Nanobody mutations against a Microbacterium NAD(P)/FAD-dependent oxidoreductase

The surface covered by the starting nanobody lay mostly on β-strands of the target, a Microbacterium NAD(P)/FAD-dependent oxidoreductase or possibly one domain of it, and extended to a nearby helix. Nothing here was made or assayed, so all structures and binding effects are predictions.

Target sequence: MSVTSVLVAGAGPRGFAASTAFARRGLEVALVERGRERPGDGELEPGGDVRLELTLVGAVDVDSHVEAELSNGRVENYDAIVIADGRAAEQVAAGASSHRVFVLGDADDIEALADRVIRGGAQSPR

Starting nanobody: QVQLQESGGGLVQPGGSLRLSCAASGLIDDIFATGWFRQAPGKEREFVAMIRIKIGITDYADSVKGRFTISRDNGKNTVYLQMDSLKPEDTAVYYCAAQLKYSDDYSDPENYDSWGQGTQVTVSS

The predicted pose of the binder on its target:
């Protein structure tokens, strides 16, 4: 099972950098940001991948993907989710770590995280 | 608009069980969470339990952990509160409430937009 789509929650500098790292690896990237201002970045084509005034509020790992509940009430499907807005996985996921939900902390190596995310989908012991 | 209707309250002896129901109607797809609160005479309304309707995350007040279980049906229009090992201290009017705008502070009644009318639970010998 390969990871082909990822949701990144939080468009601060590190969340944006992670999104760029995923895009370079050929993944479809959706980036959601609570604020009203587009990140000043230009590189991640703004053709709809950066979605403002939108927050990841819940995530459920369901067999082959993750269901992401967004602050507008919609549930969207992704192969993986990266939390890059300072929250812990327990605040977003159903109380247990999923191999499809990752946290980007201040000290994490972004390229290594991107590699782990891509590998994580293939290593599901379900 | 969301309307909530509680049922299942009553009189029970200590150690007994009751199951409360909260039936939702209207724009139920707008519900992020359903919570149960209770209010005993002379006390402020207090948080009991909540469930995130779409993703199933639950939380409980410390005073009821291990005794109460919140759940939802497959259609997600009814939420249940199973109350086991009831104590006289659980005597209260129980209210269900729906959060229609997301907030991560589930214990604050002000973060809930719609409320039921309440159902009385009395635990007494």

Residues are numbered sequentially along each chain, without an antibody numbering scheme, and belong to the binder unless marked as the target's. Each mutant was built from and compared with the current lead, initially the starting design.

In that design, F32 of CDR1 lay against target V57, E69, S71 and G73. In CDR2, R52 formed a salt bridge with target E69 and a hydrogen bond to the backbone of target V57. K54 touched target E69 and hydrogen-bonded to the backbone of target G73, I55 covered target G58 and V60, and I57 reached target A94. Y102 of CDR3 touched target V57.

Mutant 1. F32->Y/R52->N/Y102->K was predicted to be deleterious. It gave no reliable pose, so its contacts could not be read. Asparagine lacks the charge and reach that R52 used at target E69, and both aromatic residues beside target V57 changed too. No single mutation could be blamed.

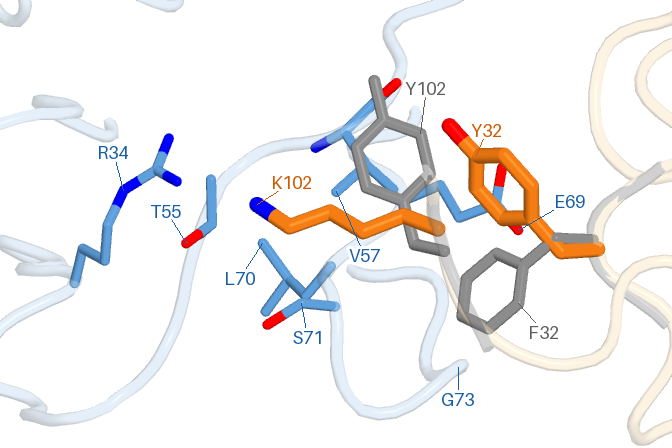
F32->Y and Y102->K overlaid on the lead's pose near target V57, E69 and S71, with old side chains gray, new ones orange and target residues blue. The close-ups each come from a single predicted structure, whose polar contacts are dashed; the text goes by what most predictions agree on, which may be fewer bonds.

Mutant 2. R52->L/Q99->A/K101->S ranked lower than the current lead. The binder could not be placed with confidence. Leucine cannot make the salt bridge or hydrogen bond of R52, while Q99 and K101 in CDR3 had no steady target contacts to lose. Their separate effects were unresolved.

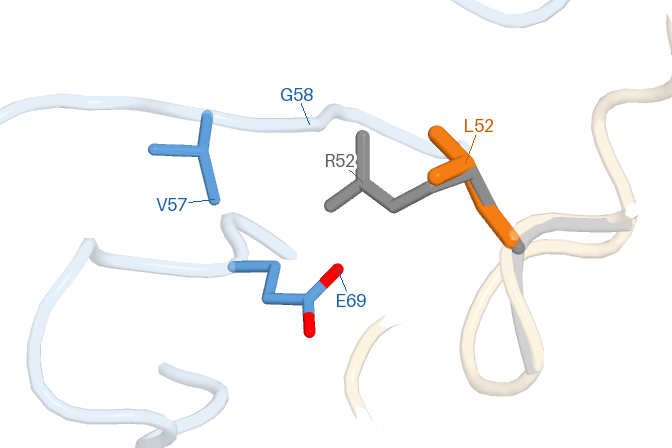
R52->L overlaid on the lead's pose beside target V57, G58 and E69.

Mutant 3. S103->T, in CDR3, was predicted to be neutral. Neither serine nor the slightly bulkier threonine held a contact with the target. Elsewhere, I55 gained target E69 and V75, I57 gained target V60, and K54 lost its contact with target E69. These shifts brought no clear benefit, and the starting design remained the lead.

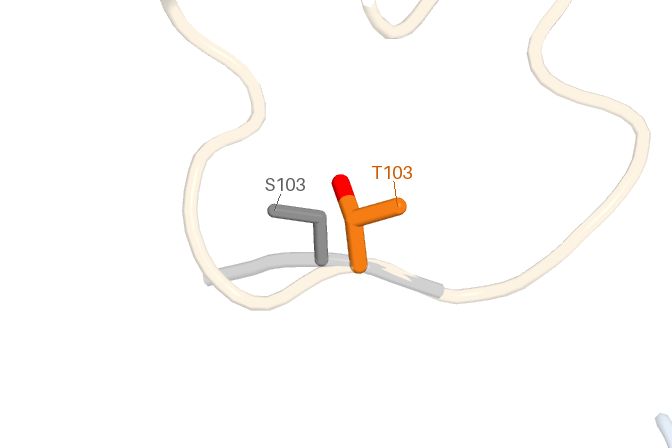
S103->T, with no target residue near enough to be drawn.

Mutant 4. With F32->V/R52->L/I57->M, the modelled interaction got stronger, and this became the current lead. The pose shifted. V32 made no steady contact, and L52 rested against target V57 in place of arginine's polar bonds. Where I57 had reached only target A94, M57 spanned target G58, V60, V92, A93 and A94, and I55 added target A59, E69 and V75.

In this lead, Y102 occupied the patch F32 had covered and hydrogen-bonded to target E69, while D104 formed a salt bridge with target R34. Broader nonpolar contact may have outweighed the lost arginine bonds, though the three mutations were not separated here.

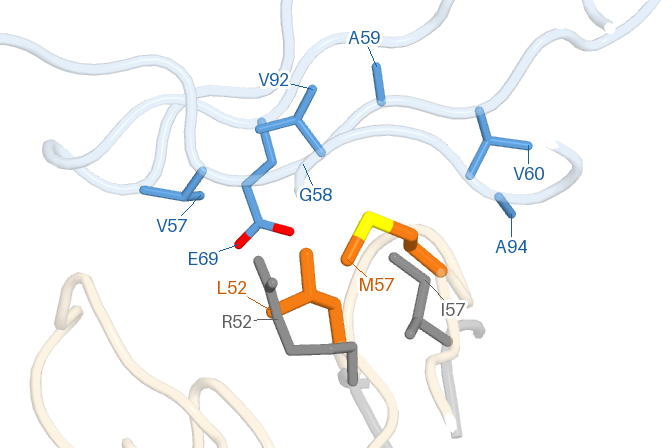
I57->M and R52->L among target V57, G58, V60, E69, V92 and A94.

Mutant 5. The reversion M57->I ranked far lower. No dependable pose remained, so methionine mattered in this lead, although the starting design had accommodated isoleucine. A long, flexible side chain probably fitted between the target's strand and helix better than a shorter, β-branched one.

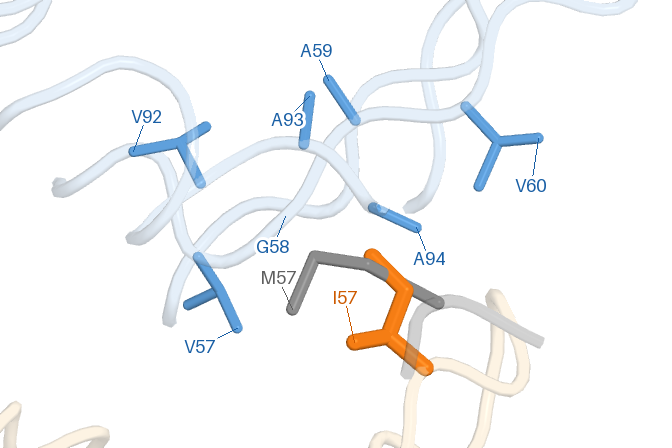
M57->I beside target G58, V60, V92, A93 and A94.

Mutant 6. L52->S/Y102->W/D104->N was expected to reduce affinity sharply. The model settled on no clear arrangement. Serine offers little nonpolar surface to target V57, tryptophan lacks the hydroxyl available to target E69, and asparagine cannot form a salt bridge with target R34. Any of these could have contributed.

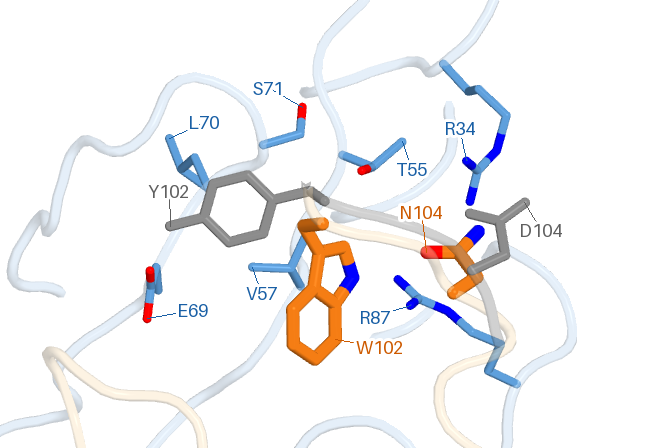
Y102->W and D104->N overlaid on the lead's pose near target R34, V57, E69 and R87.

Mutant 7. K54->I was predicted to be strongly deleterious. K54 had lain along target E69 and V75 and hydrogen-bonded to the backbone of target G73, whereas the mutant had no trustworthy pose. Lysine's long stem and charged tip apparently suited this site in a way that a short hydrocarbon branch did not.

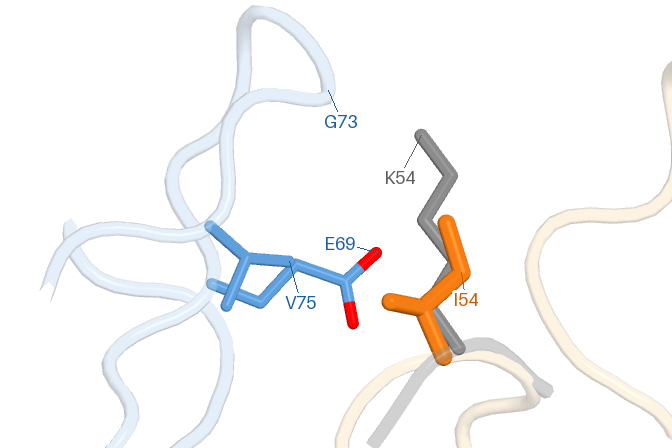
K54->I overlaid on the lead's pose beside target E69, G73 and V75.

Mutant 8. Q99->A ranked higher and was carried forward. Neither residue touched the target steadily, but M57 gained target G95, and D59 gained contact and a hydrogen bond with target Q91. The effect was presumably indirect, perhaps through the set of CDR3. Both Q99->A and R52->L had been in mutant 2, whose lower rank may therefore have reflected K101->S or the absence of V32 and M57.

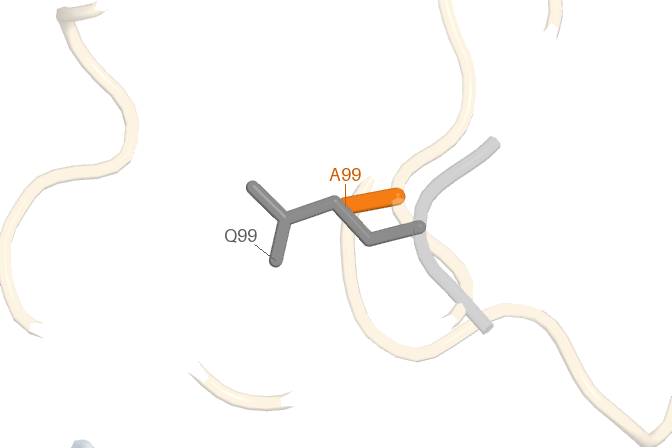
Q99->A, with no target residue within drawing range.

Mutant 9. The modelled interaction became much weaker with L52->I/D59->E/Y106->D. The binder's position was left uncertain. In the lead, L52 and Y106 had both touched target V57, and D59 and the backbone of Y106 had hydrogen-bonded to target Q91. Putting a carboxylate beside a valine was one plausible cost, but the altered branching at 52 and extra length at 59 could also have mattered.

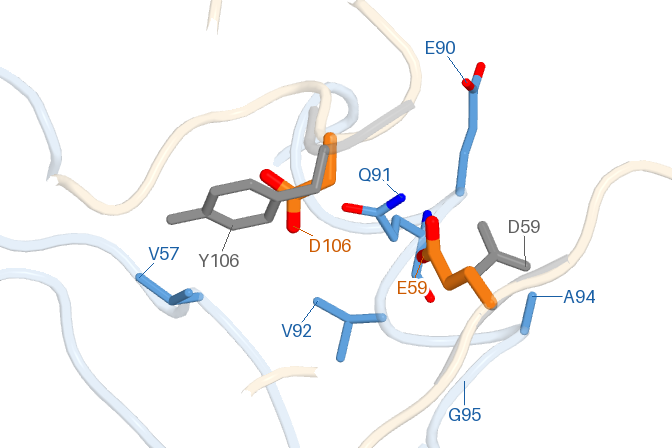
D59->E and Y106->D overlaid on the lead's pose near target V57, Q91 and A94.

Mutant 10. I53->Q, in CDR2, ranked far below the current lead. It yielded no credible pose, and since I53 had made no steady target contact, the contacts did not explain this. The isoleucine may have supported the loop that presents L52, K54 and I55.

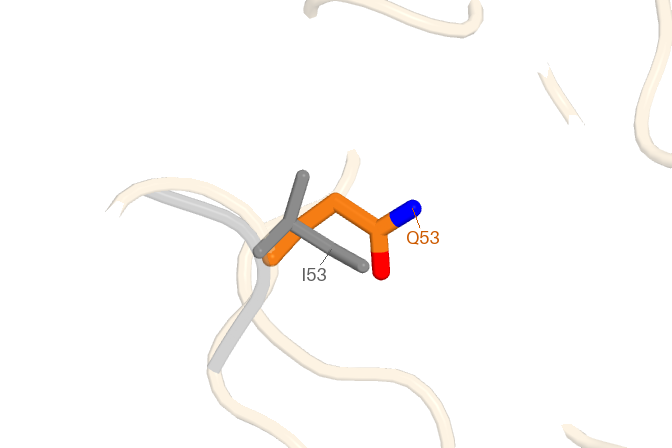
I53->Q overlaid on the lead's pose, with no target residue close enough to show.

Mutant 11. Y106->F, in CDR3, was expected to enhance affinity and became the current lead. Y106 had touched target V57 and made a backbone hydrogen bond to target Q91, whereas F106 simply lay against that glutamine. The backbones of S103 and D105 now hydrogen-bonded to target Q91, and D59 lost its hold there. Removing the hydroxyl may have let CDR3 settle more favorably against the helix.

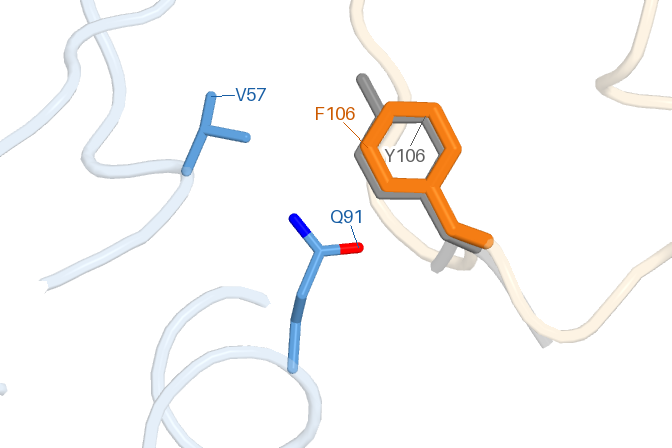
Y106->F beside target V57 and Q91.

Mutant 12. Y102->L was predicted to be highly deleterious. Tyrosine had covered target V57, E69, S71 and G73 and hydrogen-bonded to the glutamate, while leucine gave no well-defined complex. Hydrophobicity alone seemed insufficient, leaving the flat ring, the hydroxyl or both as the likely requirement.

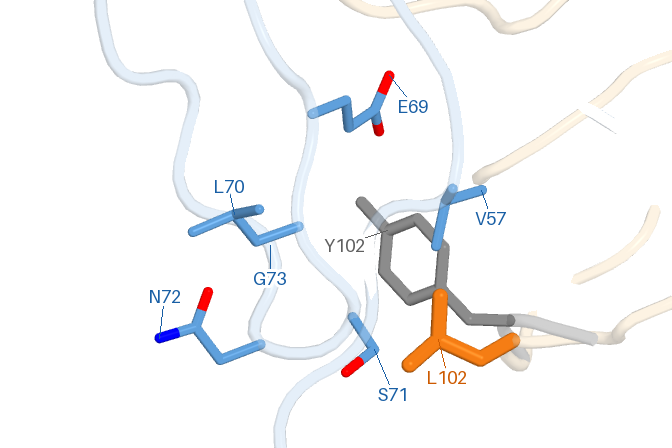
Y102->L overlaid on the lead's pose near target V57, E69, S71 and G73.

Mutant 13. L52->I/Y102->R/D104->Y ranked much lower. No pose could be trusted. In this lead D104 formed salt bridges with both target R34 and R87, which tyrosine cannot do. Arginine at 102 might in principle have paired with target E69, but it did not rescue this combination, which also reshaped the residue facing target V57.

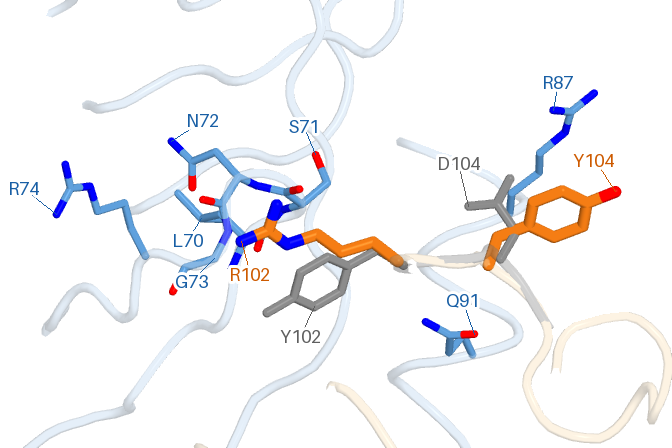
Y102->R and D104->Y overlaid on the lead's pose near target S71, G73, R87 and Q91.

Mutant 14. M57->H was expected to reduce affinity. H57 kept target G58 and V92, added target A93, and hydrogen-bonded to the backbone of target Q91 and A94. It lost target V60 and G95, however, and F106 parted from target Q91. As with isoleucine, the result suggested that methionine's flexible nonpolar reach suited this site, and new hydrogen bonds did not make up for losing it.

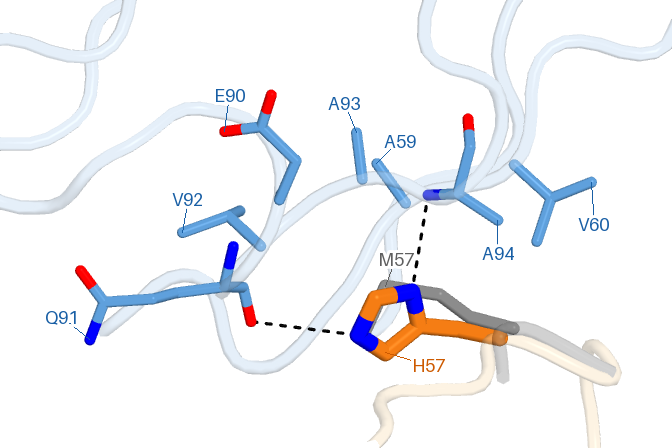
M57->H among target V60, Q91, V92, A93 and A94.

Mutant 15. For K54->R/G56->E/Y102->F, the modelled interaction was far weaker. The complex had no convincing geometry. Arginine kept the charge of K54 but enlarged its tip, glutamate added bulk and charge where G56 had only grazed target V60, and phenylalanine lacked the hydroxyl for target E69. The result was consistent with a role for that hydroxyl but did not isolate it.

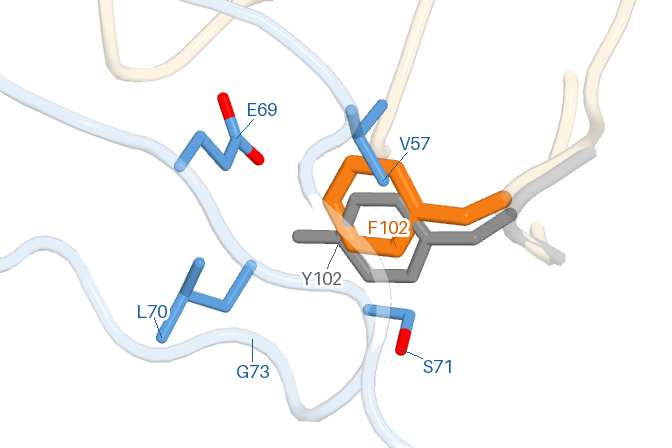
Y102->F overlaid on the lead's pose beside target V57, E69, S71 and G73.

Mutant 16. L52->A/D59->L/Y102->K was predicted to be strongly deleterious. Again the binder's placement was unresolved. Alanine shortened the side chain facing target V57, and lysine removed the ring at 102, while D59 had only brushed target A94. The loss of tyrosine was a likely contributor, given mutant 12.

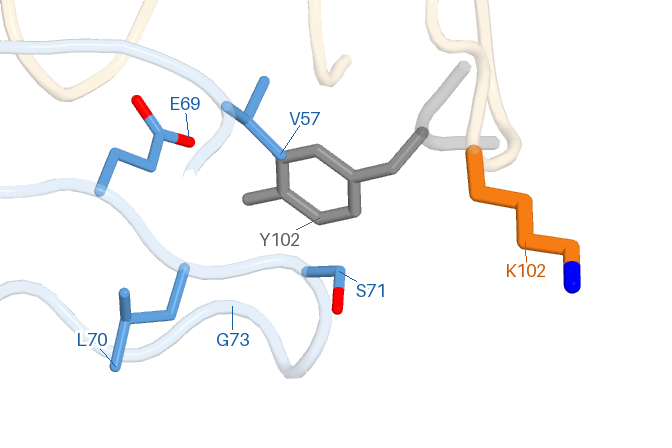
Y102->K overlaid on the lead's pose near target V57, E69, S71 and G73.

The best design was mutant 11, carrying F32->V/R52->L/I57->M/Q99->A/Y106->F. It ranked far higher than the starting nanobody, and its interface was predicted with confidence.

Final nanobody: QVQLQESGGGLVQPGGSLRLSCAASGLIDDIVATGWFRQAPGKEREFVAMILIKIGMTDYADSVKGRFTISRDNGKNTVYLQMDSLKPEDTAVYYCAAALKYSDDFSDPENYDSWGQGTQVTVSS

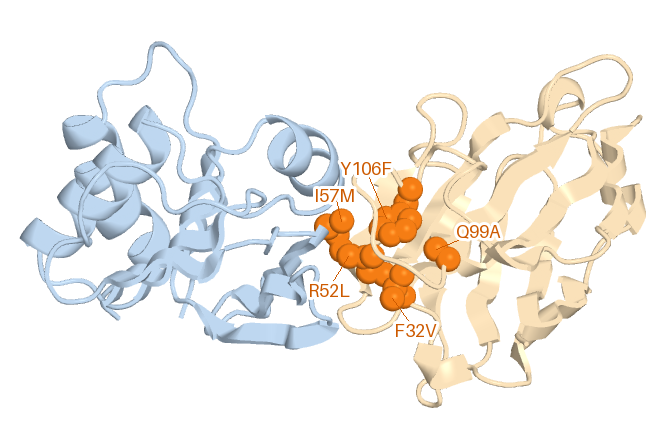
The whole final complex, with the target pale blue, the binder pale orange and side chains that differ from the start as orange spheres.

Against this target, the predictions favor nonpolar CDR2 side chains over the small residues of the strand and helix: L52 on target V57, I55 across target G58 to V60, and a flexible M57 between target V60 and V92. Beside these they favor K54, reaching the backbone of target G73, and Y102, covering target V57, E69, S71 and G73 while hydrogen-bonding to the glutamate.

Toward the helix, the favored design offers an acidic D104 to target R34 and R87, and meets target Q91 with F106 and the backbones of S103 and D105. Away from the contacts, a small residue at 99 is preferred, as is keeping I53.

Single mutations argue against isoleucine or histidine at 57, isoleucine at 54, leucine at 102 and glutamine at 53. The case for L52 and D104 is less certain, because they were only changed alongside other residues.